# Side-chain edits in a minibinder against GrpE

The starting design was a 64-residue helical minibinder against GrpE from Pseudomonadota, the nucleotide exchange factor of the chaperone DnaK.

Target sequence: MSANPDPTYHRPDRPDTADAPFSPEEAEAAAAADAALQDELSLEVERLQAQNTELAEQYLRVKAEMENLRRRTDEEVSKVRKFAVEGFAESLLPVLDSLEAGLAIQEATAQQIRDGAEATLKQLQSALARHKVQPIAPAAGSRFDPHQHQAIGVVAAPGQEPNSVVAVLQKGYLIAERVLRPAMVTVTAPK

Starting binder sequence: MTFEEFRRDPENREFLREFVRAAARGDRERLADMYISLFGFGTEDEAVELFRDLMYYADEELSR

Structure prediction before any mutation:
């Protein structure tokens, strides 16, 4: 390598291999540029690894928090479901007591038996209503509702509109507006 | 019914508001009553899922 290049010197017909080093100074500059690039990439790799570690730690913390919330919530749901069943069962105990007391009477008249049965039925209906269980018993002449009624027969009823309830053969029941069973009814023809 | 469908229905707005208040009080009797009310929105399994989502919603609202 010459130590003192002419400032006006222009190399004729330089090969199109500008990537190849021509001199020790050019080779050294290329190596220094490569080392600086490797240092920048190494710092960026360290930054990304630290960020990845932080994100992984955040993910595990959030996952643990979600699992704890799910466990607490599942426990509360289980307790509420058990409490609802206990409340319903407890509301039935007075009805059982009334039936047992009525059956313990040795010489009851037919009227006394009927009066006791009616009172006990009202207690049971009240217990069911407290727990959102309500009857489906449409009045005669009501329009047939396929969501709450099941027609098991067609009968003639002069003076009633078509597709209306004639009689309730078996009451249906709702719980919280969901049909447990439909009312079994007879209806007029759908003309 | 999903919780998002339940939440969007304006007829359920007061239910949501009362649920958060009952959860804040720890009122298990009121929560049990509200749980039974959810049977109108699907099967028991769907009601349990919706109740779970309501509990998550209340926890989020009470931590604001």

The binder lay against GrpE through its third and fourth helices. Helix 4 followed a helical stretch of the target from L69 to R81, while helix 3 covered target K79 to A84 and reached K132, I175 and R178. Salt bridges joined binder D33, E44 and R52 to target K132, R81 and D74, respectively.

All structures and binding changes described here came from a computer model's assessment of predicted interfaces, and none was measured. Each mutant was made from, and compared with, the best design at that point, called the parent sequence.

## F39D

Binder F39, in helix 3, rested against target I175 and R178. Replacing it with aspartate was predicted to be harmful, and the edit was dropped. The mutant could not be placed reliably on GrpE. Although an acid might have paired with the target's arginine, the cost of partly burying a charge near the isoleucine probably outweighed any attraction.

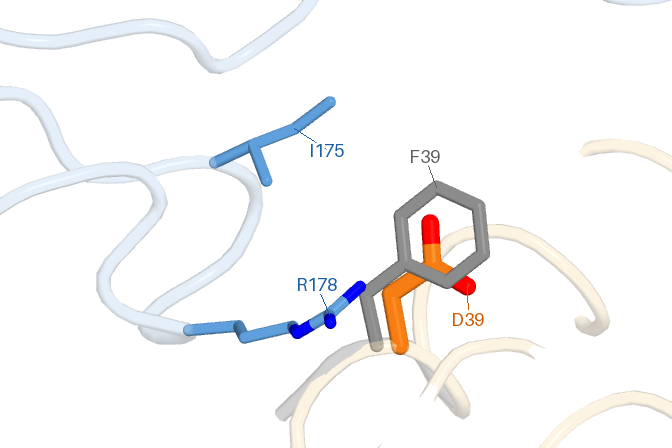
F39D beside target I175 and R178, with the old side chain in gray, the new one in orange and target residues in blue. Here and below, any dashes link polar atoms that lie close in one sampled model; the description keeps to bonds found in a majority of the models.

## T43I

Binder T43, in the loop between helices 3 and 4, only grazed target R178. Isoleucine here was predicted to be harmless but brought no gain, so the parent sequence stood. The new side chain made the same marginal contact, suggesting that it lay too far out for added hydrophobicity to matter.

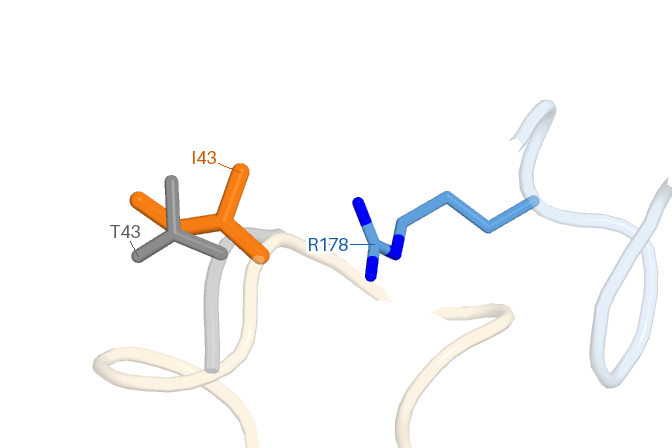
T43I shown with target R178.

## I36P

This edit put proline in place of binder I36, a helix 3 residue nestled among target A84, K132 and I175. The mutant was expected to be a weaker binder and was set aside. No dependable arrangement of the complex emerged. Proline lacks the backbone amide hydrogen that a helix uses for hydrogen bonding, so it may have distorted helix 3 while also removing nonpolar packing.

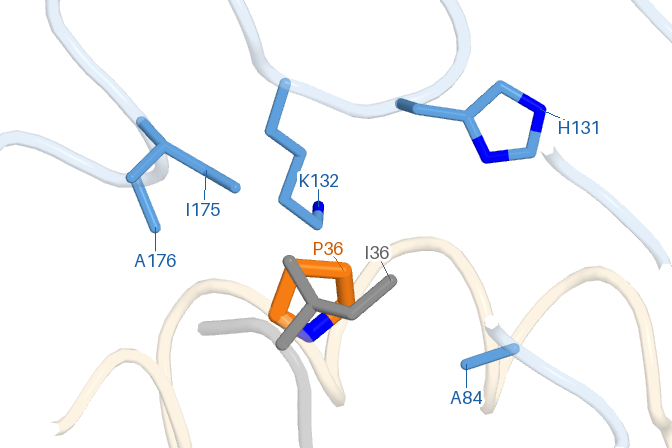
I36P overlaid on the parent's pose, with target A84, H131, K132, I175 and A176.

## I36K

Lysine was also substituted for binder I36, in the same site between target A84, K132 and I175. The edit was predicted to be harmful, so isoleucine stayed. The mutant's position on the target was uncertain. Lysine suits a helix, which made its charge the likelier problem in a largely nonpolar site beside a target lysine.

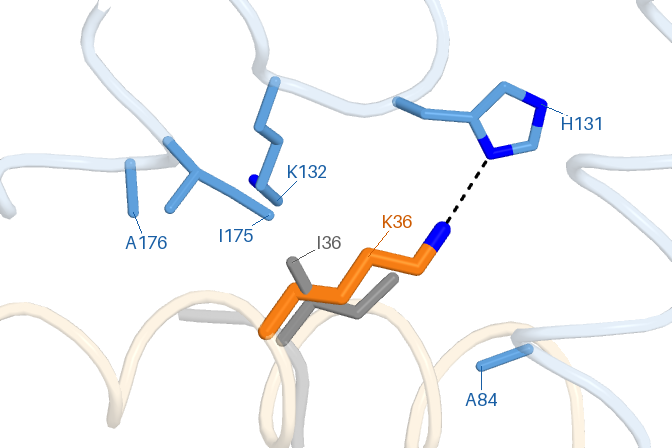
I36K among target A84, H131, K132, I175 and A176.

## G40Y

Binder G40, at the end of helix 3, made only glancing contact with target A176 and R178. With tyrosine there, the design was expected to be a weaker binder, and glycine was retained. The prediction gave no trustworthy placement. A rigid aromatic ring may have been difficult to accommodate so close to the target.

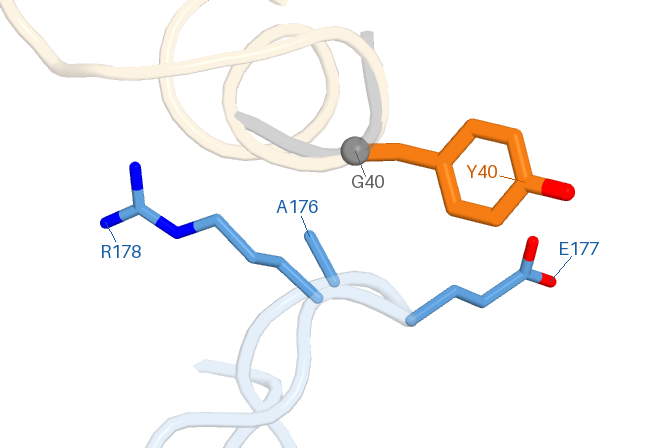
G40Y superimposed on the parent's pose, near target A176, E177 and R178.

## D59W

Binder D59, in helix 4, leaned on target L69. A change to tryptophan was predicted to be harmless, but it offered no advantage and was not carried forward. The ring touched target L69, R72 and T73, and binder M55 gained contact with target V77. The broader footprint did not explain the unchanged outcome, although contacts at this exposed end may simply have been worth little.

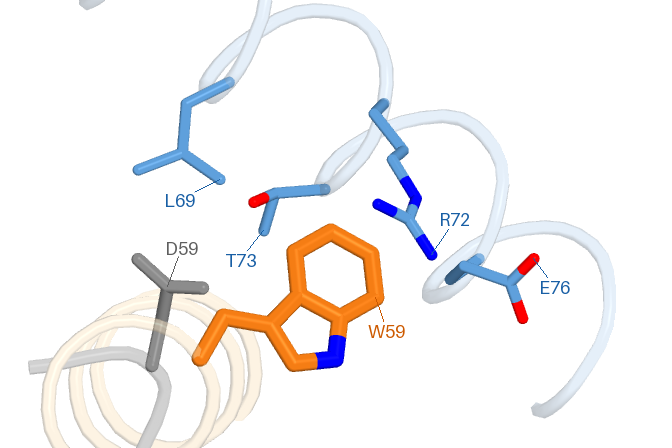
D59W alongside target L69, R72, T73 and E76.

## F51W

Binder F51, in helix 4, sat against target V77 and V80. Enlarging it to tryptophan was predicted to be harmful, and the parent sequence was kept. No reliable binding geometry was found. The edit preserved aromatic character, so size was the more plausible cause: the larger ring probably crowded the target's valines.

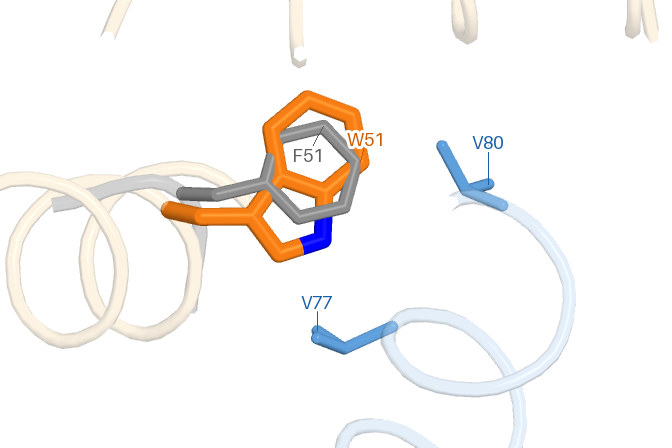
F51W laid over the parent's pose, with target V77 and V80.

## G40M

Methionine was placed at binder G40, which had lain just within reach of target A176 and R178. This mutant was expected to be neither a stronger nor a weaker binder, and it was not adopted. The new side chain settled against target E177. Its flexibility may have let it fit where tyrosine could not, though leaning on an acidic residue apparently added little.

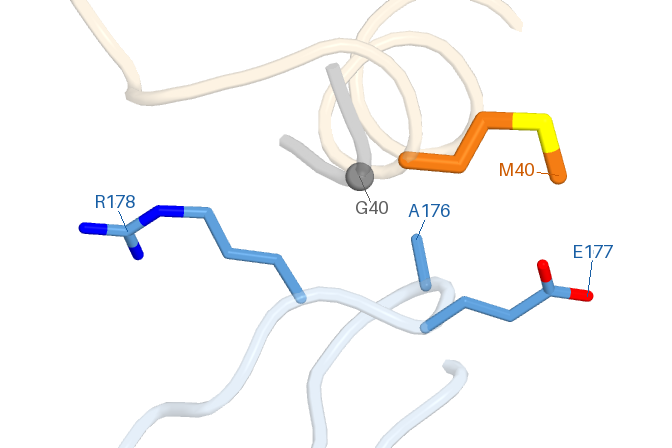
G40M next to target A176, E177 and R178.

## R28M

Binder R28, in helix 3, contacted target K79 and F83, bringing its positive charge close to that of the lysine. The methionine mutant was expected to be a much stronger binder and became the parent sequence. M28 kept those contacts and also reached target V80. The likely benefit was relief of charge repulsion together with better nonpolar packing, since methionine offers a long, flexible side chain without a charge.

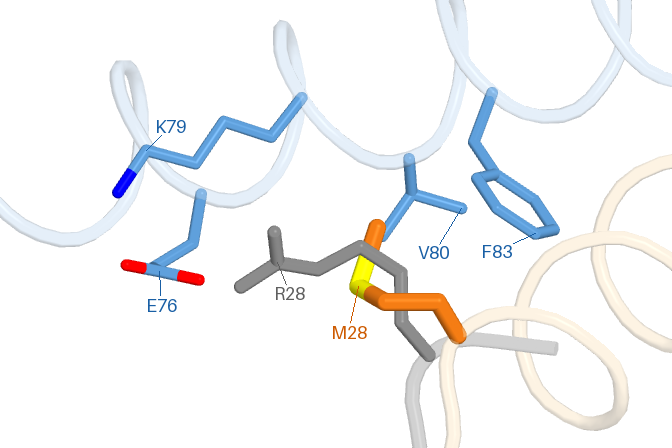
R28M with target E76, K79, V80 and F83.

## Y56V

In the new parent sequence, binder Y56 of helix 4 lay against target R70 and T73. Shortening it to valine was predicted to be harmless, though with no improvement the tyrosine remained. V56 touched only target T73, implying that the ring's longer reach contributed little.

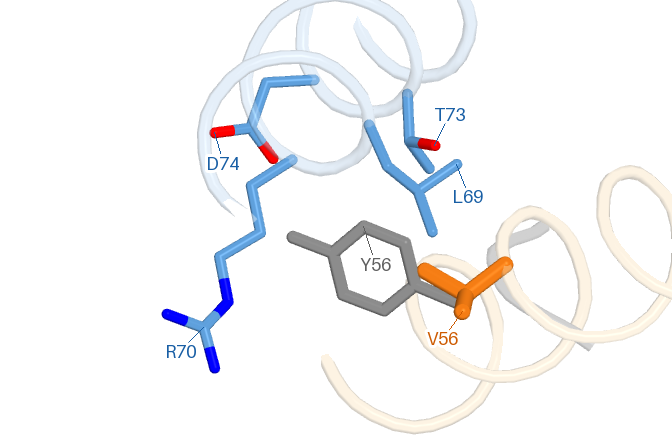
Y56V facing target L69, R70, T73 and D74.

## F39L

Binder F39 now touched target I175 and formed a backbone hydrogen bond with target R178. Exchanging it for leucine was predicted to be helpful, making R28M+F39L the parent sequence. L39 kept the hydrogen bond but no longer rested on target I175, while binder I36 gained contact with target H131. A smaller side chain may have let helix 3 settle more favorably. Read alongside F39D, this suggested that the ring was dispensable provided the replacement stayed nonpolar.

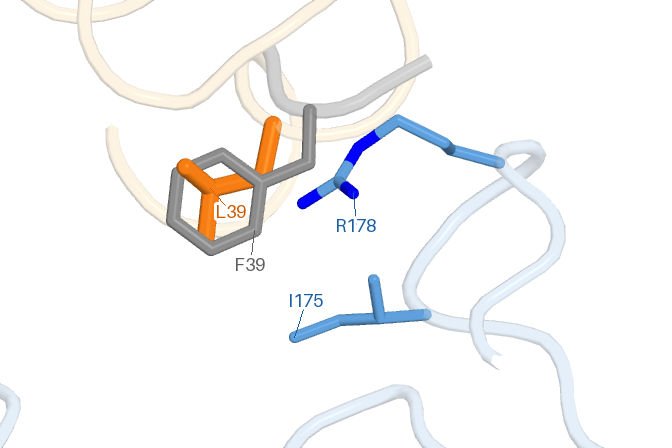
F39L beside target I175 and R178.

## R52K

Binder R52, in helix 4, formed a salt bridge with target D74. The swap to lysine was predicted to be harmless and left the parent sequence unchanged. K52 preserved the bridge and touched target T73, while target V80 gained contact with binder Y35 and lost it with binder L31. Either positive side chain seemed able to partner the aspartate.

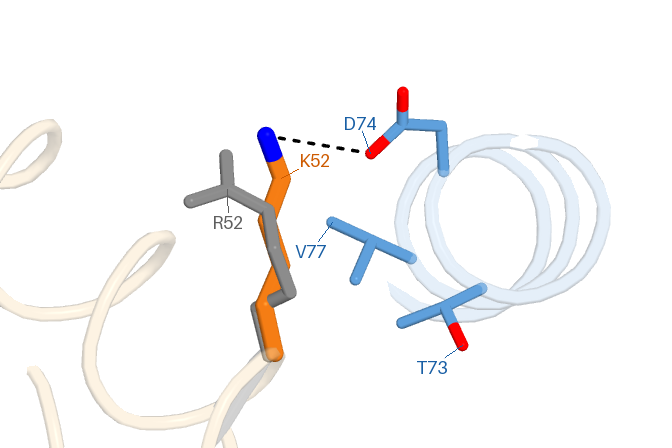
R52K with target T73, D74 and V77.

## E29L

Binder E29, in helix 3, lay against the ring of target F83. Leucine at this position was expected to give a weaker binder, so glutamate was kept. L29 still touched target F83, and the contacts therefore did not account for the loss. The position may have been exposed enough to water to favor a polar side chain.

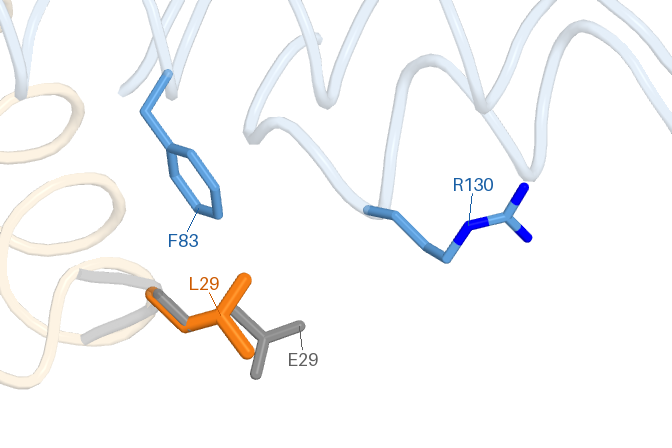
E29L shown with target F83 and R130.

## F51L

Leucine replaced binder F51, which still met target V77 and V80. This edit was predicted to be helpful and joined the parent sequence. L51 held on to the same valines. Elsewhere, binder A32 gained contact with target F83, and binder Y35 gained contact with target V80 while losing its hydrogen bond to target R81. Given the opposite outcome for tryptophan, a smaller hydrophobic residue probably allowed the neighboring helices to fit more closely.

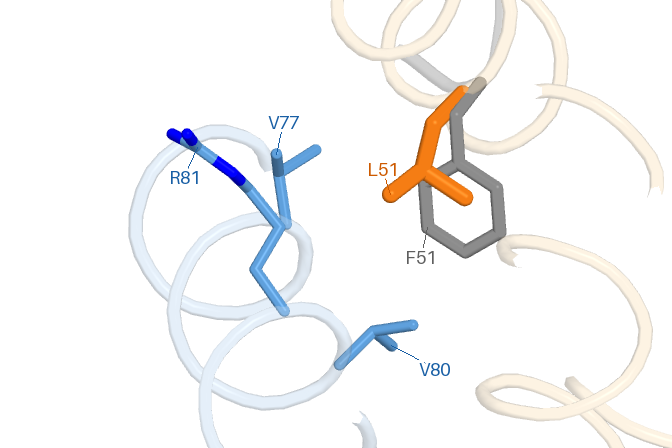
F51L opposite target V77, V80 and R81.

## A32W

Binder A32, in helix 3, was tucked against target F83 and A84. Substituting tryptophan was predicted to be very harmful, and the edit was discarded. The mutant could not be positioned with any certainty. Alanine apparently occupied a point of close approach, where a bulky ring would have pushed the helices apart.

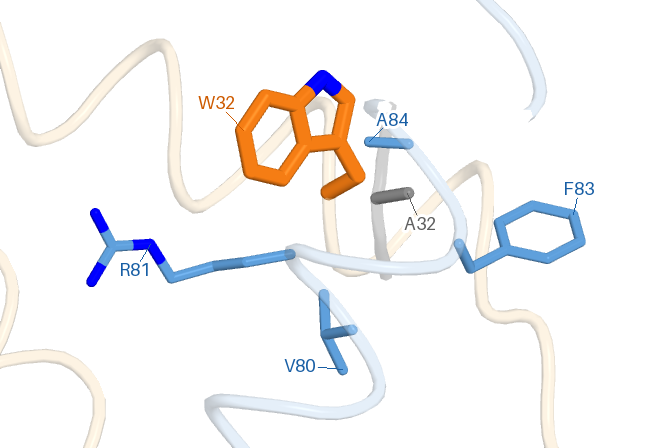
A32W with target V80, R81, F83 and A84.

## R28M+F39L+F51L

The best design overall carried R28M+F39L+F51L. It was expected to be a much stronger binder than the starting design, and its interface was predicted with confidence.

Final binder sequence: MTFEEFRRDPENREFLREFVRAAARGDMERLADMYISLLGFGTEDEAVELLRDLMYYADEELSR

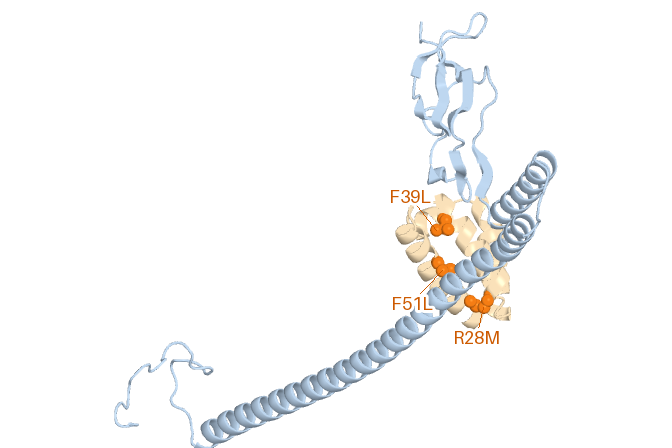
The whole final complex, with GrpE in pale blue, the binder in pale orange and the side chains of R28M+F39L+F51L as orange spheres.

## What GrpE wanted from a binder

The predictions favored a close-fitting nonpolar face over target V77, V80, F83 and A84. On the binder, that meant uncharged methionine at 28 beside target K79, small alanine at 32, hydrophobic isoleucine at 36, and leucine in preference to phenylalanine at 39 and 51. Binder L31, Y35, V48 and M55 added packing but were never varied.

Polar contacts bordered this face. Binder position 52 paired with target D74 as either arginine or lysine. The salt bridges from binder D33 and E44 to target K132 and R81 persisted, though their worth went untested, and binder L39 and G42 made backbone hydrogen bonds with target R178.

The predictions disfavored large rings at binder positions 32, 40 and 51, proline or lysine at 36, aspartate at 39, and leucine in place of glutamate at 29. The edits at peripheral positions 43, 56 and 59 made little difference. Overall, the computed gains came with removing a like charge and trimming hydrophobic side chains, whereas extra bulk never helped.